The target is D,D-heptose 1,7-bisphosphate phosphatase: MMKKTIFLDRDGVISKYYPGDWTKKWKEFSFLPGVKDALEKLTRANYQIVIISNQAGVSKGLFGLKALRKITKRMKEELRKSGGRIKKVYYCPHQDEDNCSGRKPKVGLFKKAEKDLGYINFEQTFFVGDSEIDILAGKNIGTKTILVLTGKIKSKEETKNWQKQLDYVTTDLPSAVEIILNPPSS

The starting nanobody, numbered sequentially along its chain: QVQLVETGGGLVQAGGSLRLSCAASGNTFGLYHMGWYRQAPGKQRELVAAISDSGVTGYADSVQGRFTISRDNAKNAVYLQMNSLTPEDTAVYFCNARLIGVTPYAGAKTYWGQGTQVTVSS

In silico complex, binder last:
């Protein structure tokens, strides 16, 4: 049986984005408004929630994989208290210069998710991100794309050079979840 | 850049079997996600079975356990073995190929065959 899957970026979608910096320890992590409830709604609608995130701060030596694992464990624990369940989290710790197949806009982590979780019908799936890199990754793997304005991109006007690659722009993840659960003209 | 040709459709009695084949033209067949869709009269086209470039398979609930998708990369071919057929399986079956974009602006590309009719009589 093909399960319903949703792909999400972490920073600027689920958690606060730090321009020019990274979340390096748990105390620097904070959920964006409404995110816990939004993820609970997706969970109750039987979506497998998969996070795909570039974390170049690791290869830059700013924090280690142990810190990243700890942040991830604490994030998942807090979401579970609210009824949200993350199926899997994938990180690329590399920089652009490392030519990693898993670093967005490349699609290696999406393909790894399919290998781990079973076939994913990407054209019936959404990727929710906060940056051009996310939208390009979604187009490369063939998902529908939703840009939220809670992270790197703050307004629709910032998308003028690539907005044709967007399926939707929404203010935040709660609004994106409404589109996912109630697709237009369906 | 890929052309898909389905064969193997026809008329079969309920409880019978058919094997559909999809021949793909072009290079790089091993990079394609392949699938079979079907469309009955008056209904929307629906995914029946799919197989990724790495061999991961998926099936619609209505065919799980009765249909098997496979691929042969050496022959550029995808197959659908359909067993225990019922009149509800009557449809035009379409082969589908999806090439994932490898550059930031290429995007994914989808190709369709012309379809082959499967008719299951009671």
């Amino acid at each position: 049986m093909m399960k319903k899957t949703i792909f999400l970026d972490r920073d600027g979608v689920i958690s606060k984005y730090y321009p020019g910096d990274w979340t390096k320890k748990w105390k620097e992590f904070s959920f964006l408004p409404g995110v816990k409830d939004a993820l609970e709604k997706l969970t109750r609608a039987n979506y497998q929630i998969v996070i795909i995130s570039n974390q170049a701060g690791v290869s830059k030596g700013l924090f280690g994989l142990k810190a990243l694992r700890k942040i991830t464990k604490r994030m998942k624990e807090e979401l579970r208290k609210s009824g949200g369940r993350i199926k899997k989290v994938y990180y690329c710790p590399h920089q652009d210069e490392d030519n990693c197949s898993g670093r967005k806009p490349k699609v290696g982590l999406f393909k790894k998710a399919e290998k781990d979780l079973g076939y994913i019908n990407f054209e019936q799936t959404f990727f929710v991100g906060d940056s051009e890199i996310d939208i390009l990754a979604g187009k490369n793997i063939g998902t529908k794309t939703i840009l939220v304005l809670t992270g790197k991109i703050k307004s629709k006007e910032e998308t003028k050079n690539w907005q044709k690659q967007l399926d939707y722009v929404t203010t935040d993840l709660p609004s994106a979840v409404e589109i996912i659960l109630n697709p237009p003209s369906s | 850049q890929v052309q898909l040709v389905e064969t193997g459709g026809g008329l079969v009695q309920a409880g019978g079997s058919l094997r559909l084949s999809c021949a793909a033209s072009g290079n790089t067949f091993g990079l394609y996600h392949m699938g079979w869709y079907r469309q009955a009269p008056g209904k929307q086209r629906e995914l029946v079975a799919a197989i990724s470039d790495s061999g991961v398979t998926g099936y619609a609930d209505s065919v799980q356990g009765r249909f098997t998708i496979s691929r042969d990369n050496a022959k550029n071919a995808v197959y659908l073995q359909m067993n225990s057929l019922t009149p509800e399986d009557t449809a035009v079956y379409f082969c589908n190929a999806r090439l994932i974009g490898v550059t930031p602006y290429a995007g994914a590309k989808t190709y369709w065959g012309q379809g082959t009719q499967v008719t299951v009589s009671s």

Every structure and every effect on binding here is computed, not measured.

Q: The first step is Y59I/R98M. Binder Tyr59 in CDR2 grazes target Met1 and Met2, while Arg98 in CDR3 forms a salt bridge with target Glu123 and a hydrogen bond to the Gly142 backbone. Keep, cut, or indifferent?

A: Keep; predicted binding improves greatly, and this becomes the baseline. Both new side chains make only light contact, and binder Thr110 replaces Tyr37 as a hydrogen-bond partner for target Glu123. The contacts don't explain so large a gain.

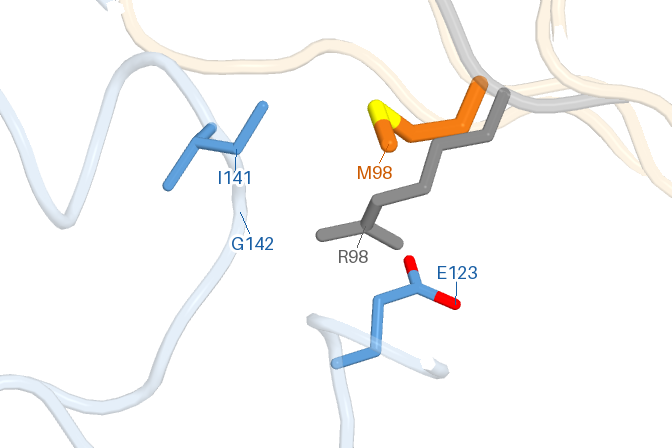
R98M beside target Glu123, Ile141 and Gly142, with the old side chain gray, the new one orange and target residues blue. These views use one predicted model apiece and draw its polar contacts as dashes; the discussion ignores those that don't recur across predictions.

Q: Binder His33 in CDR1 hydrogen-bonds to target Glu114, Gly58 brushes target Met2 and Tyr119, and Ala106 skims target Asn140. Could H33R/G58L/A106S weaken the interaction?

A: Unlikely; it should strengthen it, and all three mutations join the baseline. Arg33 forms a salt bridge with target Glu114, lies against Tyr119 and Phe122, and hydrogen-bonds to the Ile120 backbone. Leu58 rests on target Met2 and Tyr119, while Ser106 stays peripheral. Charge pairing and added hydrophobic contact may both contribute.

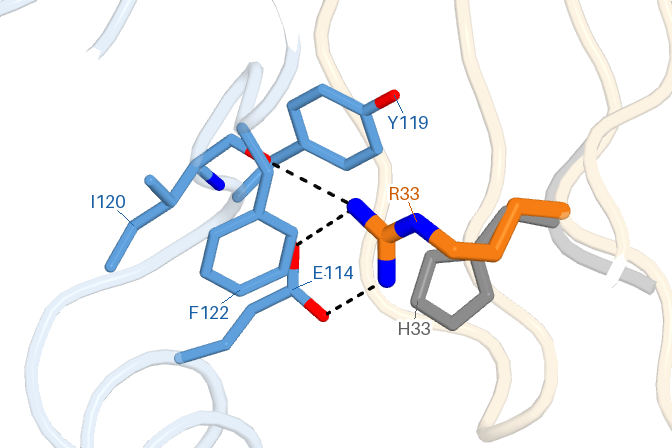
H33R with target Glu114, Tyr119, Ile120 and Phe122.

Q: Binder Leu58 covers target Met2 and Tyr119, Tyr105 engages target Glu132 and Leu136, and Ala108 shares a backbone hydrogen bond with target Lys139. Does L58D/Y105I/A108V damage binding?

A: It does; predicted binding suffers badly, and the baseline stands. No reliable bound structure emerges. Putting a charge on a hydrophobic patch or losing the tyrosine's hydrogen bond to target Glu132 could be responsible.

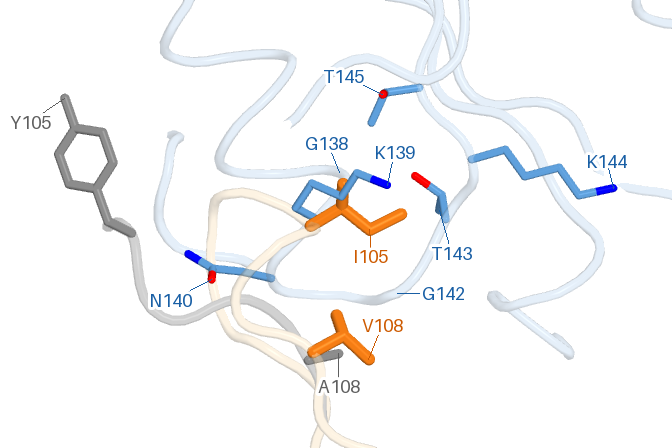
Y105I and A108V laid onto the earlier pose, near target Lys139, Asn140 and their neighbors.

Q: Binder Ala50 in CDR2 sits against target Tyr119. What's the call on A50L: keep, cut, or indifferent?

A: Cut; modelled binding is much worse. Leucine still meets target Tyr119, and binder Arg33 gains a hydrogen bond to that residue, but binder Pro104 loses its backbone bond to target Asn140. The extra bulk may shift the nanobody enough to disturb CDR3.

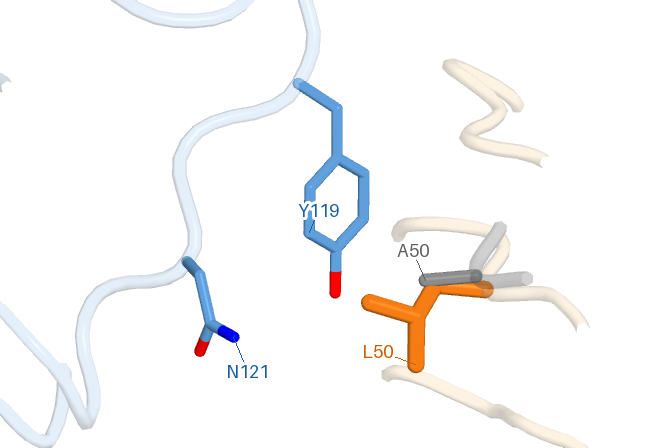
A50L with target Tyr119 and Asn121.

Q: Binder Ser54 grazes target Lys115, Gly101 bonds backbone to backbone with target Asn140, and Thr110 hydrogen-bonds to target Glu123. Could S54I/G101Y/T110R weaken the interaction?

A: Yes, it is predicted to weaken it sharply. Ile54 meets target Lys111 and Lys115, Tyr101 reaches target Val107, and Arg110 pairs with target Glu123. However, binder positions 101, 103 and 104 lose their backbone bonds to Asn140, which probably outweighs those additions.

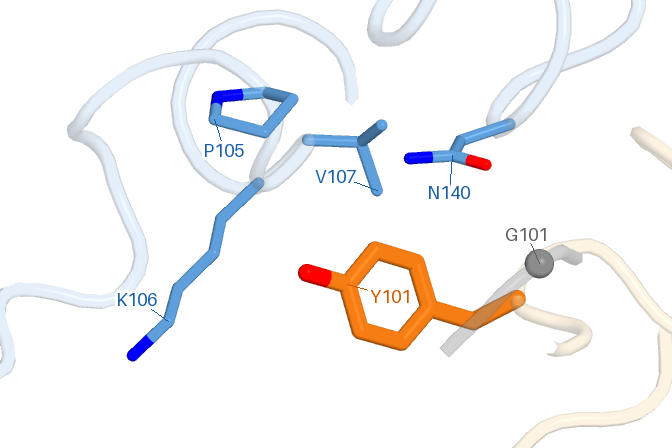
G101Y among target Pro105, Lys106, Val107 and Asn140.

Q: Binder Thr57 lightly contacts target Tyr119, and Gly101 has its backbone bond to target Asn140. Does T57V/G101Q damage binding?

A: It does; computed binding declines. Val57 keeps the faint contact, but Gln101 only skims target Asn140, and binder Thr103 and Pro104 lose their bonds to it too. Glycine may permit a loop shape that residues with side chains struggle to adopt.

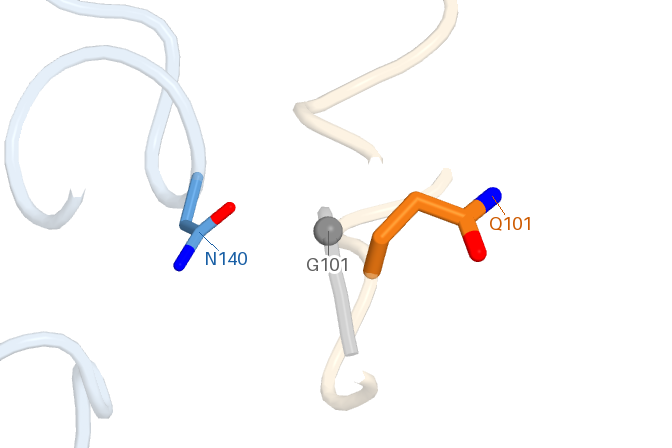
G101Q beside target Asn140.

Q: Binder Arg33 engages target Glu114, Tyr119, Ile120 and Phe122, Ile100 leans on target Ile141, and the Thr103 backbone bonds to target Asn140. Is R33S/I100H/T103M a keep, a cut, or indifferent?

A: Cut; predicted binding falls steeply. His100 contacts target Lys111, Phe122 and Ile141, but Ser33 holds nothing steadily. Binder positions 103 and 104 lose their bonds to target Asn140, and Tyr105 its bond to target Glu132. These losses and the missing salt bridge plausibly add up.

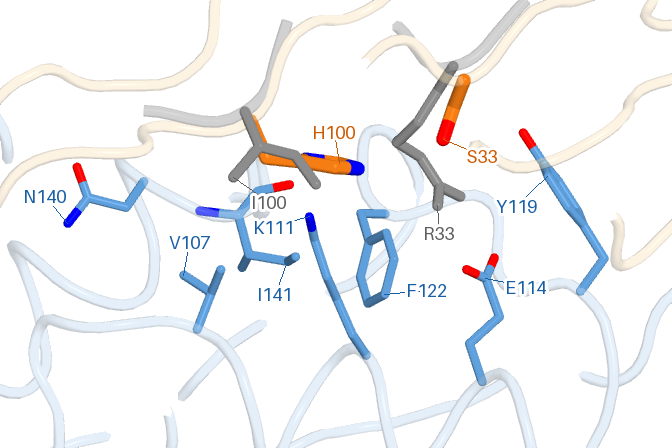
I100H and R33S with target residues including Lys111, Glu114, Phe122 and Ile141.

Q: Binder Ser52 in CDR2 nestles against target Tyr119. Could S52L weaken the interaction?

A: Yes, a large loss is expected. The nanobody can't be placed with confidence, so its new contacts are unknown. As at position 50, there may be too little room for leucine beside the target's ring.

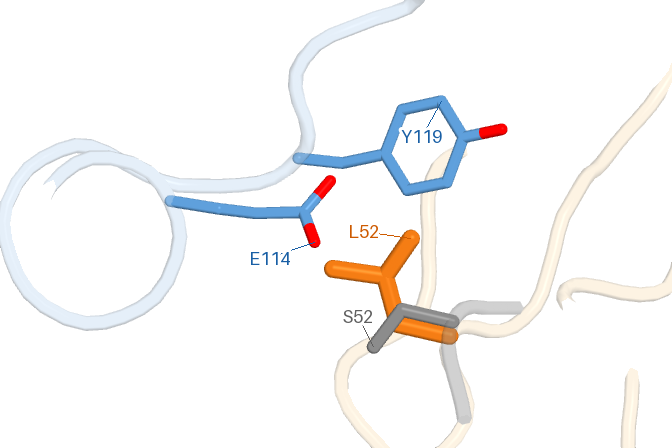
S52L overlaid on the earlier pose, with target Glu114 and Tyr119.

Q: Binder Val56 fits against target Glu114, Gly118 and Tyr119, Met98 rests on target Glu123, and Thr103 bonds to target Asn140. Does V56E/M98R/T103G damage binding?

A: It does, severely in the prediction, and no dependable complex results. Glu56 might be repelled by target Glu114, and Gly103 might loosen CDR3, but this step can't separate the three mutations.

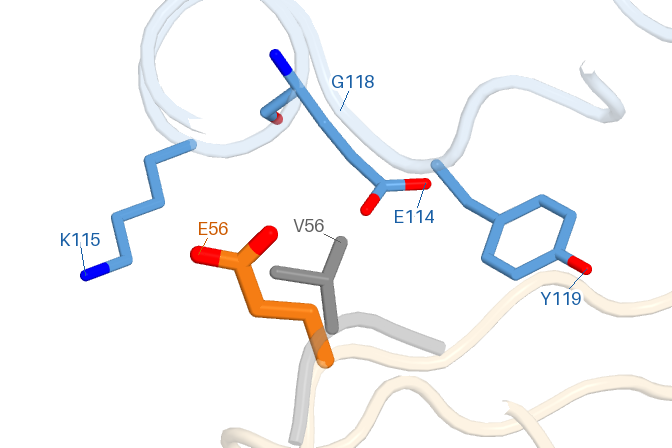
V56E placed on the earlier pose, near target Glu114, Lys115, Gly118 and Tyr119.

Q: Binder Ser54 brushes target Lys115. Binder Gly101 and Pro104 both bond to target Asn140, and the proline also lies against target Pro105. Your call on S54E/G101A/P104M: keep, cut, or indifferent?

A: Cut; modelled binding is far worse, with no trustworthy placement. Glycine allows unusual backbone angles and proline restricts them, so replacing both could reshape the loop.

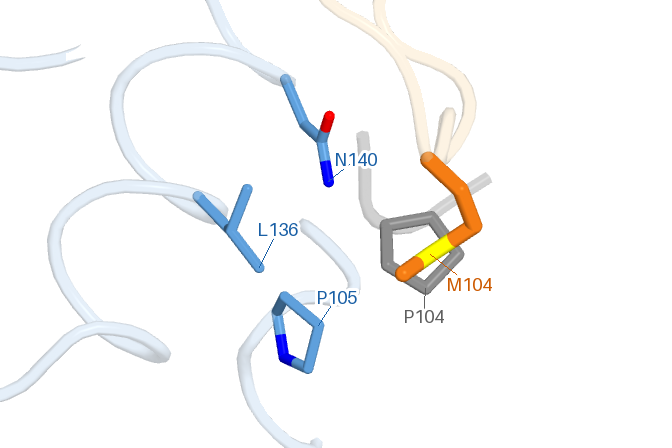
P104M with target Pro105, Leu136 and Asn140.

Q: Binder Val56 sits on target Glu114, Gly118 and Tyr119, while Ala108 pairs backbones with target Lys139. Could V56N/A108E weaken the interaction?

A: Yes, predicted binding drops heavily, and the bound arrangement is uncertain. Both polar replacements for Val56 come in losing variants, suggesting a preference for nonpolar contact, though neither is tested alone.

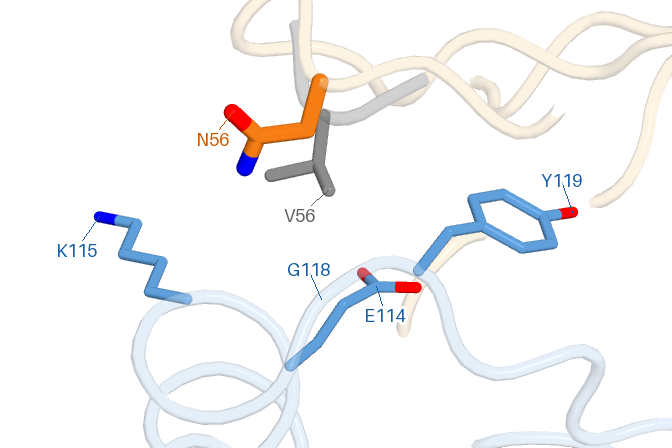
V56N superimposed on the earlier pose, with target Glu114, Lys115, Gly118 and Tyr119.

Q: Binder Pro104 touches target Pro105 and bonds through its backbone to target Asn140. Does P104L by itself damage binding?

A: It does; computed binding suffers greatly. Leu104 contacts target Leu136 instead, and both it and binder Thr103 lack the bonds to Asn140. The proline ring probably holds this stretch in position for hydrogen bonding.

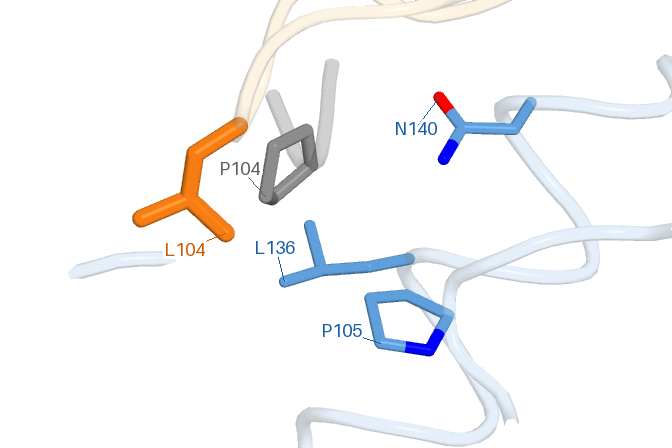
P104L near target Pro105, Leu136 and Asn140.

Q: Binder Phe29 in CDR1 has no lasting contact with the target. How about F29K: keep, cut, or indifferent?

A: Keep; predicted binding improves, and the mutation enters the baseline. Lys29 also stays off the target, but binder Tyr32 now lies against target Lys111 and Glu114, hydrogen-bonding to the latter. Binder Asp53 no longer sits close to the like-charged Glu114, while binder Ala50 and Ser52 ease off target Tyr119. The benefit looks indirect, perhaps through a rearranged CDR1.

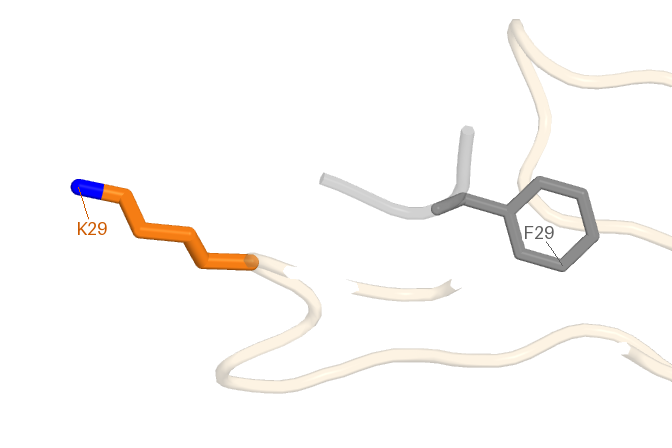
F29K with the old binder laid onto the new pose and no target residue close enough to draw.

Q: Binder Ser54 skims target Lys115, while Gly101 and Thr103 make backbone bonds to target Asn140. Could S54G/G101K/T103S weaken the interaction?

A: Yes, it is expected to be much weaker. Gly54 remains marginal, Lys101 and Ser103 merely graze target Asn140, and binder Asp53 loses its salt bridge to target Lys111. A distorted CDR3 is again a plausible cause.

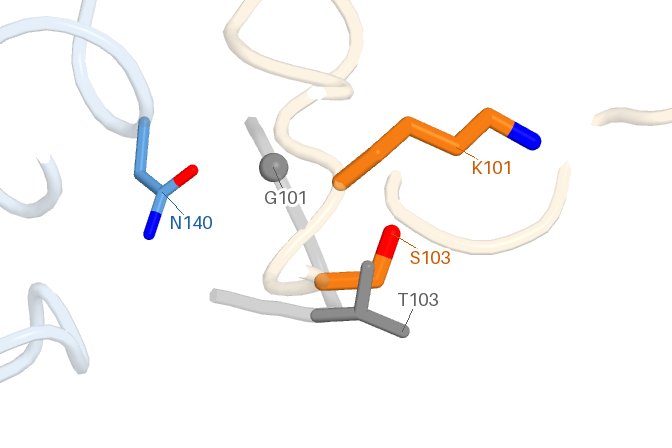
T103S and G101K beside target Asn140.

Q: Binder Gly101 bonds to target Asn140, which binder Ser106 only brushes. Does G101D/S106N damage binding?

A: It does; predicted binding worsens. Asp101 loses the backbone bond, as does binder Thr103, and Asn106 has no stable contact. The salt bridge to target Lys111 also goes. New packing against target Asn140 and Ile141 apparently fails to compensate.

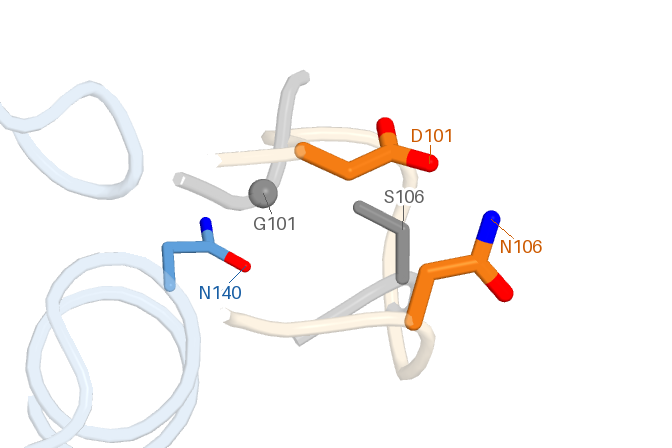
G101D and S106N beside target Asn140.

The best design carries F29K/H33R/G58L/Y59I/R98M/A106S, with a confidently modelled interface and far better predicted binding than the start: QVQLVETGGGLVQAGGSLRLSCAASGNTKGLYRMGWYRQAPGKQRELVAAISDSGVTLIADSVQGRFTISRDNAKNAVYLQMNSLTPEDTAVYFCNAMLIGVTPYSGAKTYWGQGTQVTVSS

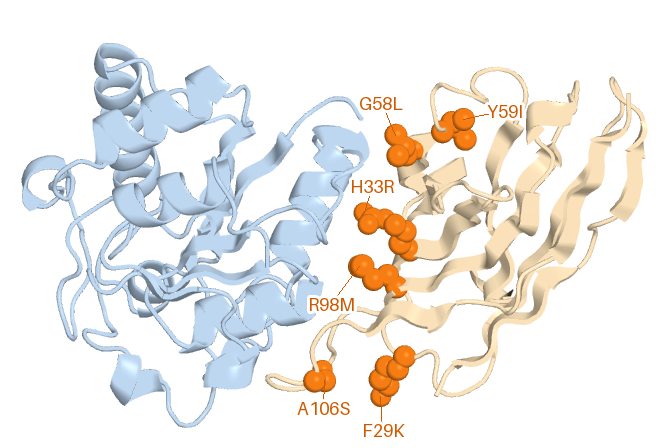
The final complex, with the target pale blue, the binder pale orange and side chains that differ from the start as orange spheres.

The predictions favor a binder that holds two patches. Around target Glu114 and Tyr119, they favor a long, positive Arg33, an aromatic hydrogen-bonding Tyr32, and nonpolar Val56 and Leu58, with acidic Asp53 pairing with target Lys111. Binder positions 50 and 52 do better small, since leucine at either is costly, and polar replacements at 56 or 58 look risky. Lysine at binder position 29 seems to help from outside the interface. Ile59 and Met98 are favored as a pair, for unclear reasons.

Around target Lys139 and Asn140, the predictions favor preserving CDR3's backbone hydrogen bonds. That means keeping binder Gly101, Thr103, Pro104 and Ala108, with Tyr105 reaching target Glu132 and Leu136. Of these, only the proline is tested alone, but every variant that replaces Gly101 also fares worse. Avoid adding side-chain contacts at the expense of this loop's backbone bonds.